The target is the CRISPR-associated endonuclease Cas2 from an unclassified Campylobacter. Cas2 proteins work with Cas1 to add new spacers to CRISPR arrays. The site considered here is a largely hydrophobic patch of beta strands with a neighbouring loop, and the binder is a nanobody (VHH) of 123 residues.

Target sequence: MSARDFIICYDIADKKRLAKVARYLEKIALRVQCSVFLWINPSGFEFEVIVGALRNLIDEYSDDLRIYRVKDAGVRMGAGLDLREPLVL

Starting nanobody: QVQLQESGGGLVQAGSSLRLACAATGSSSPISVMGWYRQAPGKQRGMVAIIATGGSTKYADSVKGRFTISRDNAKNTVYLQMNSLKPEDTATYYCHALDIDSSGPPVPTTQYWGQGTQVTVSS

Predicted structure:
Amino acid sequence: MSARDFIICYDIADKKRLAKVARYLEKIALRVQCSVFLWINPSGFEFEVIVGALRNLIDEYSDDLRIYRVKDAGVRMGAGLDLREPLVL
Amino acid sequence: QVQLQESGGGLVQAGSSLRLACAATGSSSPISVMGWYRQAPGKQRGMVAIIATGGSTKYADSVKGRFTISRDNAKNTVYLQMNSLKPEDTATYYCHALDIDSSGPPVPTTQYWGQGTQVTVSS
Repeated sequence: MSARDFIICYDIADKKRLAKVARYLEKIALRVQCSVFLWINPSGFEFEVIVGALRNLIDEYSDDLRIYRVKDAGVRMGAGLDLREPLVL
Repeated sequence: QVQLQESGGGLVQAGSSLRLACAATGSSSPISVMGWYRQAPGKQRGMVAIIATGGSTKYADSVKGRFTISRDNAKNTVYLQMNSLKPEDTATYYCHALDIDSSGPPVPTTQYWGQGTQVTVSS
């Protein structure tokens, strides 16, 4: 299972659009804070569909919506290490 | 800094219940997202359930209706109530904590993992 998780942050100028964006994101992701959601491991198809939907919900001139990838912990390779174990940095 | 300590795993019969707990130490404030991932031999680690400080939750489809995640923000502790356990739930369960600093761009994150606790469900 790929560990491609994302953080969605936004600042939406209009209250009605804000409510629509929030309701949409609550269906697909975990609300972390007021305008911050954690999006767990979407498929490539899901990513494209959801990004397209978000574009249609926001106003490109007034709104700011950003999607950040949660950074991987990395892969440690060496004798005797099991890559299935978590990496503690 | 942050250290995660899991407890509550064990060997049980199918249909039984278990309750996992994970306490986070080394943080003075609630961690943004805490939860549980699991990994069976030969499989990749997968999300089981996660919960944010405000109480929002998300579950893997395979555990919906059977598992319940909760947290105590004052103790920085997350719990997983696992009911109606199946042999397919057999795995090492890892506590995960994700701290998200959303005060402005960039949005830095820090991840922490526990050492894991074994859950074995016999038929």

All the structures and shifts in binding described here come from computation, and none has been measured. Residues are numbered sequentially along each chain, not by an antibody scheme.

At the start, the nanobody's Val33 in CDR1, Met47 in the framework and Ile50 in CDR2 together cover target Leu30, Val32, Leu38 and Ile40. In CDR3, Leu98, Ile100 and Val107 add nonpolar contacts, while Ser102 and Gln111 form hydrogen bonds. Each round changes the parent sequence, meaning the best design so far, and is compared with it.

## Round 1: Ser56Phe

The Ser56Phe mutation is predicted to severely compromise affinity for the target. In the parent sequence, this CDR2 serine just grazes target Leu30 and Arg31. With phenylalanine, the nanobody cannot be placed reliably, so there are no new contacts to inspect. The position may depend on serine's combination of small size and polarity. The change is dropped.

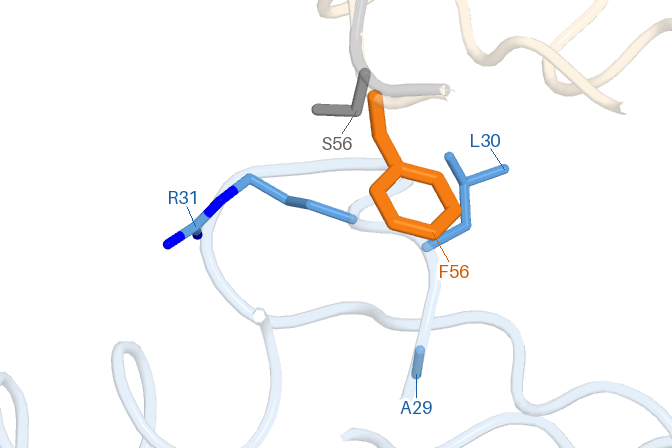
Ser56Phe is laid onto the parent's pose, with the old side chain in gray, the new one in orange, and target Ala29, Leu30 and Arg31 in blue. The close-ups each come from a single predicted structure, whose polar contacts are dashed; the text goes by what most predictions agree on, which may be fewer bonds.

## Round 2: Ile51Val

For the Ile51Val variant, the modelled interface binds better. The change removes one carbon from a CDR2 side chain, and neither residue keeps a consistent contact with the target, so the contacts do not explain the gain. Val51 enters the parent sequence.

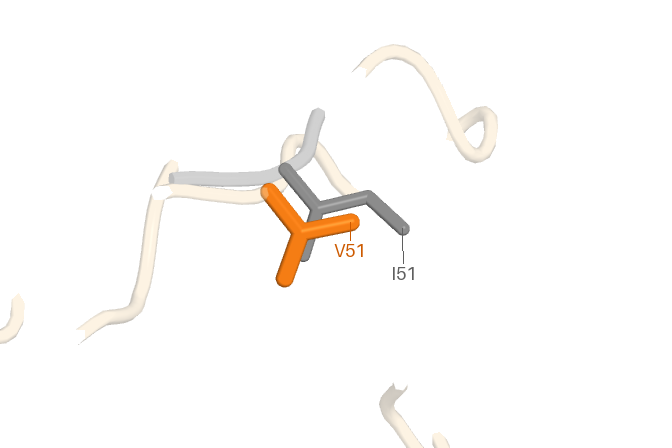
Ile51Val is shown with no target residue near enough to draw.

## Round 3: Val33Ala

Given Val33Ala, the model would expect greatly diminished binding. The CDR1 valine nestles among target Leu30, Val32 and Leu38, whereas the alanine variant has no dependable binding position. Losing both branches probably leaves this hydrophobic cluster underfilled. Valine stays.

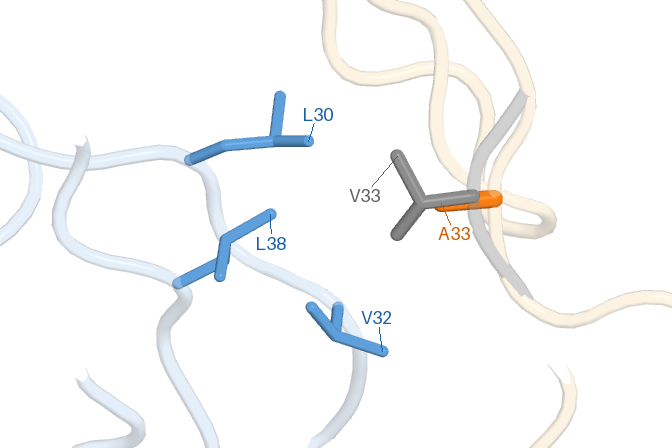
Val33Ala is overlaid on the parent's pose beside target Leu30, Val32 and Leu38.

## Round 4: Val33Ile + Val107Thr + Gln111Ser

Together, Val33Ile + Val107Thr + Gln111Ser are predicted to cut affinity sharply. In the parent, Val33 occupies its hydrophobic cluster, Val107 rests on target Tyr68, and Gln111 lies against target Val70 while hydrogen bonding to the backbone of target Lys71. The variant yields no trustworthy complex. Isoleucine may crowd the cluster, threonine adds polarity to a nonpolar contact, and serine may be too short to reach the backbone, but these effects cannot be separated. None of the changes is kept.

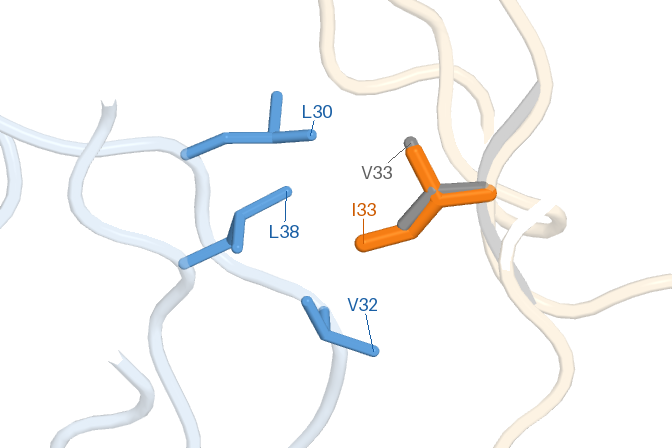
Val33Ile is placed on the parent's pose among target Leu30, Val32 and Leu38.

## Round 5: Ser56Pro + Leu98Gly + Ile100Asn

For the Ser56Pro + Leu98Gly + Ile100Asn variant, computed binding is far worse. In the parent's CDR3, Leu98 meets target Leu38, and Ile100 meets target Ile7 and Val32. Glycine removes one hydrophobic side chain and asparagine makes the other polar, while proline constrains the CDR2 backbone near target Leu30 and Arg31. Any of these could explain why no clear docking arrangement emerges. The parent sequence stands.

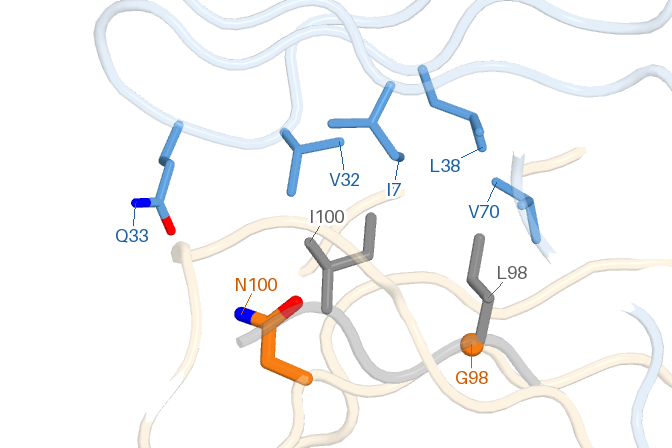
Ile100Asn and Leu98Gly are laid onto the parent's pose with target Ile7, Val32, Gln33, Leu38 and Val70.

## Round 6: Ser32Lys

With Ser32Lys, the model would expect much weaker binding. The nanobody's Ser32, in CDR1, only brushes target Val32, and the lysine variant's position on the target is uncertain. A long, charged side chain may be hard to accommodate beside that nonpolar residue. Serine is retained.

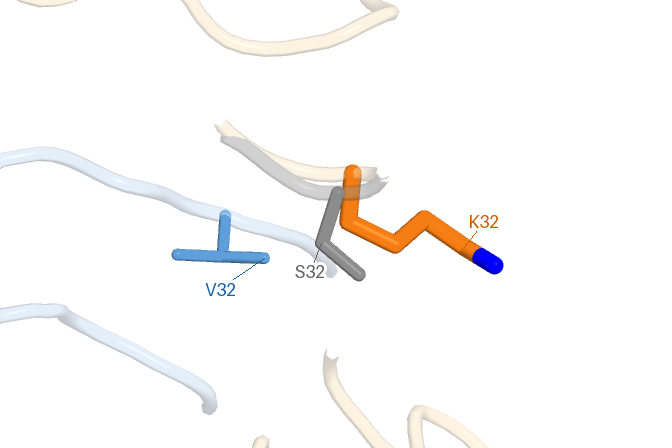
Ser32Lys appears on the parent's pose next to target Val32.

## Round 7: Val33Thr

The Val33Thr mutation brings a large loss of predicted affinity. Threonine has nearly the shape of valine, but it would bring a hydroxyl in place of a methyl toward target Leu30, Val32 and Leu38, whose side chains cannot hydrogen bond. No reliable complex results, and the change is discarded. Read alongside alanine, this suggests that the position needs both enough bulk and a nonpolar surface.

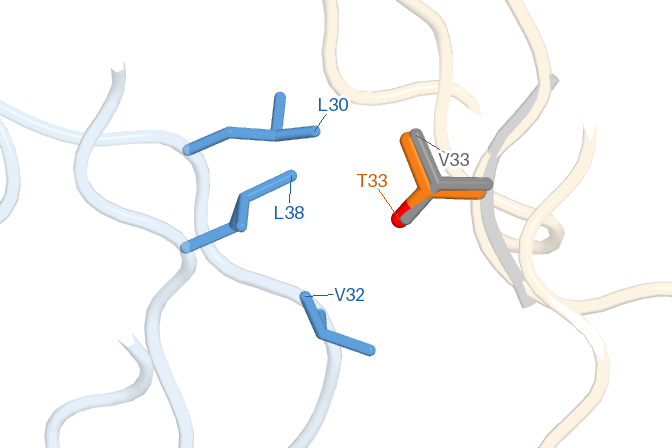
Val33Thr is superimposed on the parent's pose with target Leu30, Val32 and Leu38.

## Round 8: Ala52Leu + Ser56Tyr + His96Phe

For the Ala52Leu + Ser56Tyr + His96Phe variant, the interface is predicted to bind much worse. The parent's Ala52 and Ser56, both in CDR2, skim target Leu30 and Arg31, with Ala52 also near target Val32. His96 in CDR3 has no persistent target contact. Larger side chains might look like a way to strengthen light contacts, yet this variant finds no settled placement. CDR2 may lack the room, although no single change can be blamed. All are dropped.

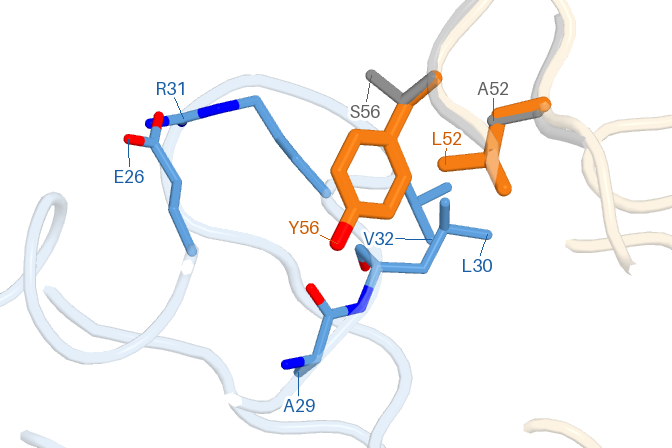
Ala52Leu and Ser56Tyr are laid onto the parent's pose near target Glu26, Ala29, Leu30, Arg31 and Val32.

## Round 9: Pro106Tyr

Given Pro106Tyr, the model would expect improved binding. The CDR3 proline makes no lasting contact with the target, whereas tyrosine lies against target Tyr68 and Pro86. Aromatic rings pair well with other aromatics and with proline, so the added buried surface plausibly explains the gain. It comes even though the nanobody's Ser102 loses its packing against target Val36. Tyr106 joins Val51 in the parent sequence.

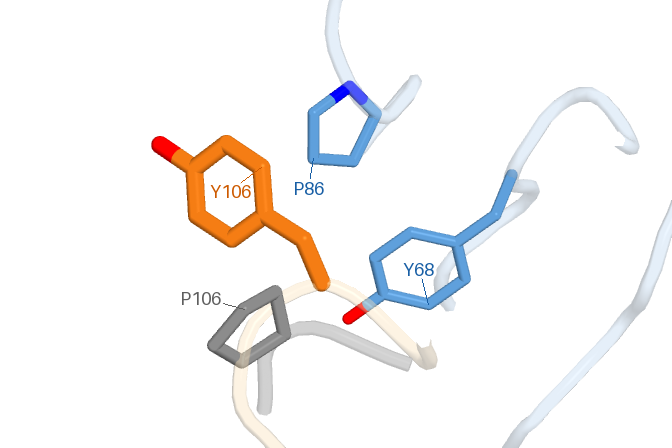
Pro106Tyr is shown with target Tyr68 and Pro86.

## Round 10: Pro105Glu

The Pro105Glu mutation is expected to weaken affinity substantially. This neighbouring CDR3 proline also lacks a stable target contact, and the glutamate variant cannot be positioned with confidence, so contacts offer no explanation. Proline's rigidity may help shape the loop here. Pro105 remains.

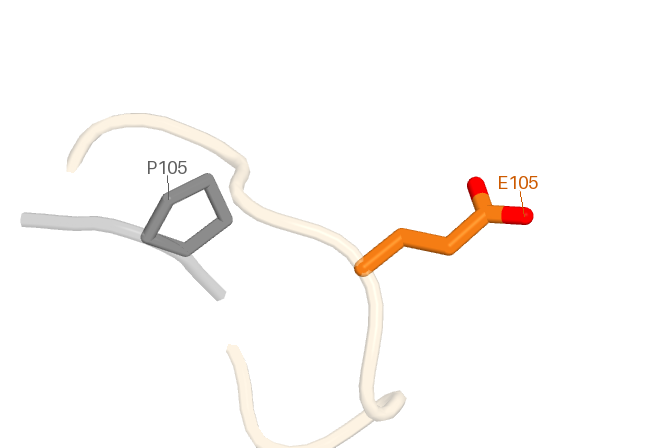
Pro105Glu is overlaid on the parent's pose, with no target residue close enough to draw.

## Round 11: Ser102Arg

For the Ser102Arg variant, modelled binding is far poorer. The parent's serine hydrogen bonds to target Gln33, while the variant has no well-defined bound arrangement. Arginine can donate hydrogen bonds too, but its polar group sits at the end of a long chain and probably overshoots a partner that a short hydroxyl side chain reaches. The change is not kept.

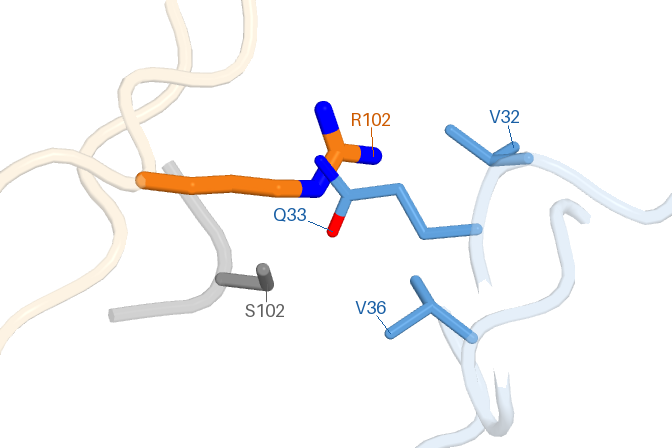
Ser102Arg is placed on the parent's pose beside target Val32, Gln33 and Val36.

## Round 12: Ser32Arg

Given Ser32Arg, binding is expected to fall steeply. The serine's slight contact with target Val32 gives way to an unresolved complex, as it does with lysine. Both replacements are long and positive, so either size or charge could be responsible. The parent sequence keeps Ser32.

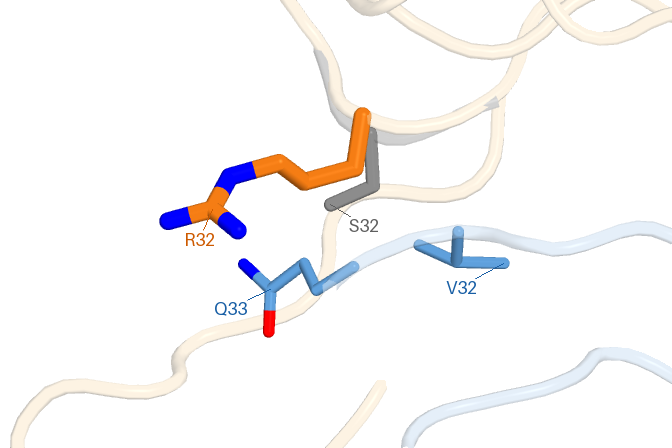
Ser32Arg appears on the parent's pose near target Val32 and Gln33.

## Round 13: Leu98Gly

The Leu98Gly mutation heavily compromises computed affinity. Glycine has no side chain to replace the leucine's contact with target Leu38, and the nanobody's placement becomes unreliable. This isolates one change from round 5 and shows that it is damaging alone, perhaps by leaving a cavity or loosening CDR3. Leucine stays.

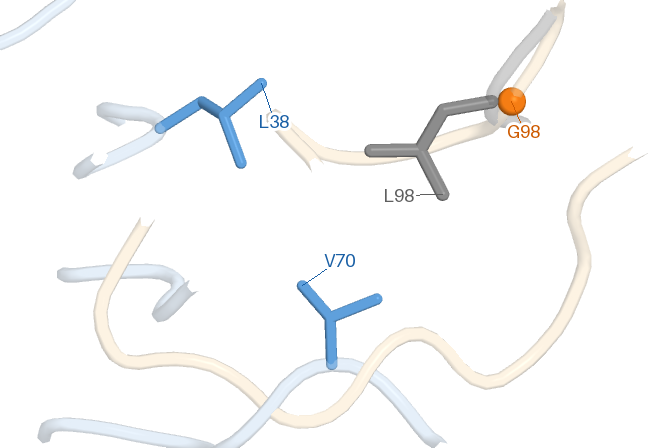
Leu98Gly is laid onto the parent's pose with target Leu38 and Val70.

## Round 14: Ser56Ala

For the Ser56Ala variant, the interface is predicted to bind far less well. Only a hydroxyl is removed from a residue in faint contact with target Leu30 and Arg31, yet no convincing complex remains. Crowding therefore cannot explain every loss at this position. The hydroxyl may support the local structure of CDR2, although the contacts do not establish that. Serine is kept.

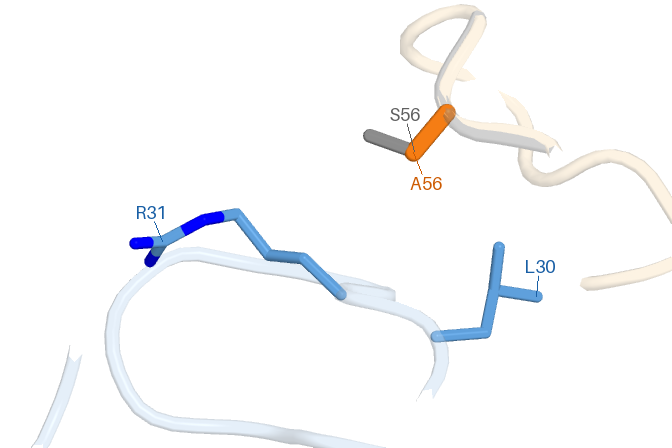
Ser56Ala is overlaid on the parent's pose beside target Leu30 and Arg31.

## Round 15: Ile100Gly

Given Ile100Gly, the model would expect markedly reduced binding. The CDR3 isoleucine spans target Ile7 and Val32, and without it the binding geometry is uncertain. Loss of hydrophobic packing is a likely cause, and would also fit the asparagine in round 5. The parent sequence is unchanged.

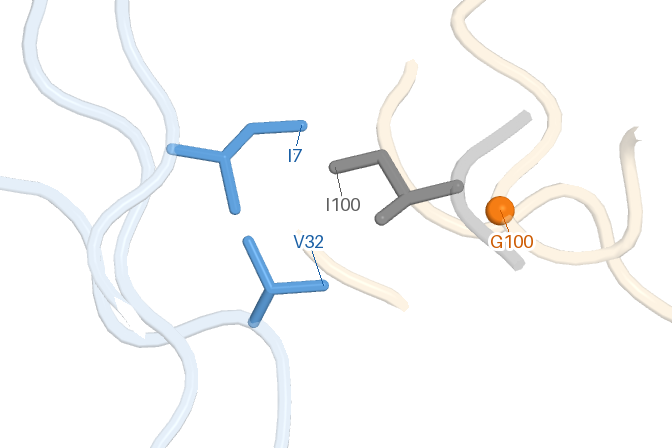
Ile100Gly is superimposed on the parent's pose with target Ile7 and Val32.

## Round 16: Ala52Gly + Ser56Arg + Ser102Gly

The Ala52Gly + Ser56Arg + Ser102Gly combination is predicted to lower affinity drastically. It alters both of the small CDR2 residues that skim target Leu30 and Arg31, and removes the CDR3 hydroxyl at the position that bonds to target Gln33. No dependable structure of the complex emerges. Lost hydroxyls, added charge and more flexible loops could each contribute, and the set is discarded.

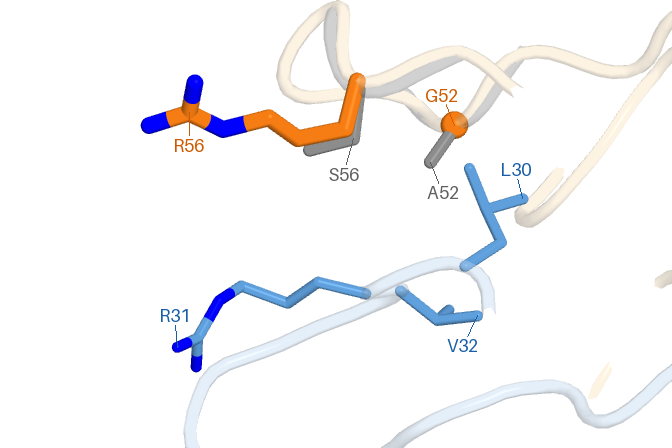
Ser56Arg and Ala52Gly are placed on the parent's pose near target Leu30, Arg31 and Val32.

## Round 17: Val107Leu

For the Val107Leu variant, the computed interface binds much worse. Here the new contacts can be inspected: the parent's valine touches target Ile7 and Tyr68, while leucine touches target Cys9 and Tyr68. That exchange alone hardly explains so large a loss. Leucine is longer and branches farther from the backbone, so hydrophobicity may be useful here only with valine's compact shape. Val107 is retained.

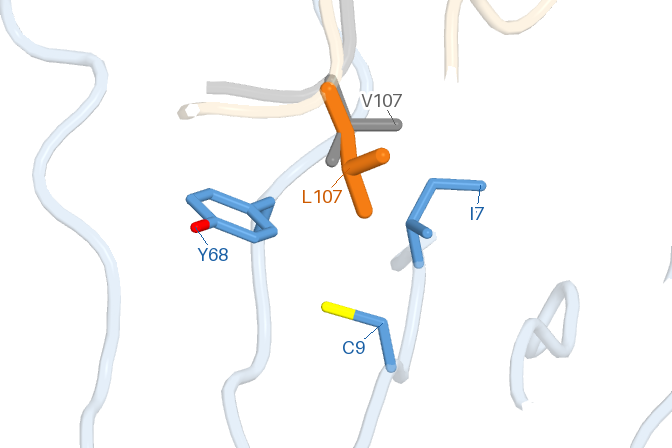
Val107Leu is shown with target Ile7, Cys9 and Tyr68.

## Round 18: Val51Ile + Ser102Thr + Gln111Arg

Given Val51Ile + Ser102Thr + Gln111Arg, the model would expect stronger binding. Nanobody position 51 returns to isoleucine, which, like the valine in the current parent, only grazes target Leu30. Thr102 preserves the hydrogen bond to target Gln33 and, with its extra methyl, also sits against target Gln33 and Val36. Arg111 gives up glutamine's contacts with target Val70 and the Lys71 backbone, forming salt bridges with target Asp5 and Asp72 instead.

Elsewhere, framework Gln44 gains a hydrogen bond to the backbone of target Met1, and the nanobody's Ser56 settles against target Arg31. Charge pairing and closer packing are both plausible sources of the gain, but no change is tested alone. All three are carried forward.

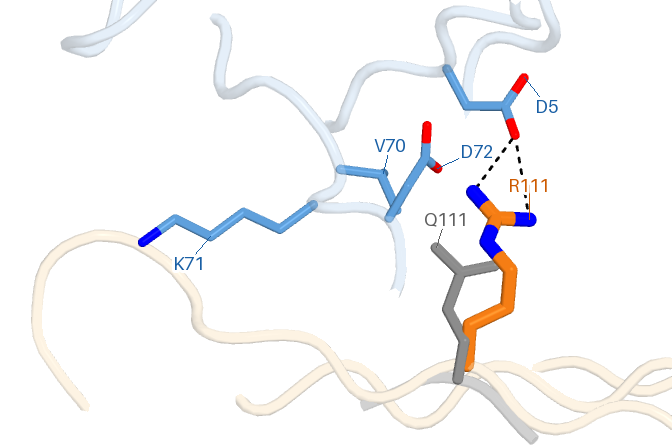
Gln111Arg is shown with target Asp5, Val70, Lys71 and Asp72.

## The resulting design

The best design overall is the round 18 variant: QVQLQESGGGLVQAGSSLRLACAATGSSSPISVMGWYRQAPGKQRGMVAIIATGGSTKYADSVKGRFTISRDNAKNTVYLQMNSLKPEDTATYYCHALDIDTSGPYVPTTRYWGQGTQVTVSS

It differs from the start by Ser102Thr + Pro106Tyr + Gln111Arg, since position 51 has reverted. Its predicted binding is far better than that of the starting nanobody, with moderate confidence in the modelled interface.

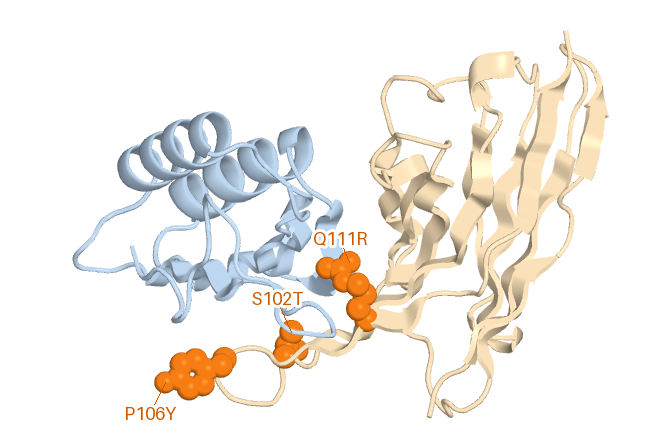
The whole final complex is shown with the target in pale blue, the nanobody in pale orange, and the side chains that differ from the start as orange spheres.

Against this target, the predictions favor a closely fitted hydrophobic centre. The binder's Val33 covers target Leu30, Val32 and Leu38, Ile50 meets target Leu30 and Ile40, Leu98 meets target Leu38 and Val70, and Ile100 spans target Ile7 and Val32. Lys58, never varied, adds packing against target Ala29 and Leu30. Around target Tyr68, the preferred pairing is a compact valine at binder position 107 and an aromatic ring at 106 that also reaches target Pro86.

Around that centre, the best-scoring combination offers a short hydroxyl side chain at binder position 102 for target Gln33, and a long positive one at 111 for target Asp5 and Asp72. The predictions also favor keeping the binder's Ser32, Ser56 and Pro105, however slight their contacts appear. They argue against long positive side chains at binder positions 32 and 102, shrinking Val33 or making it polar, stripping the side chain from Leu98 or Ile100, and lengthening Val107 to leucine.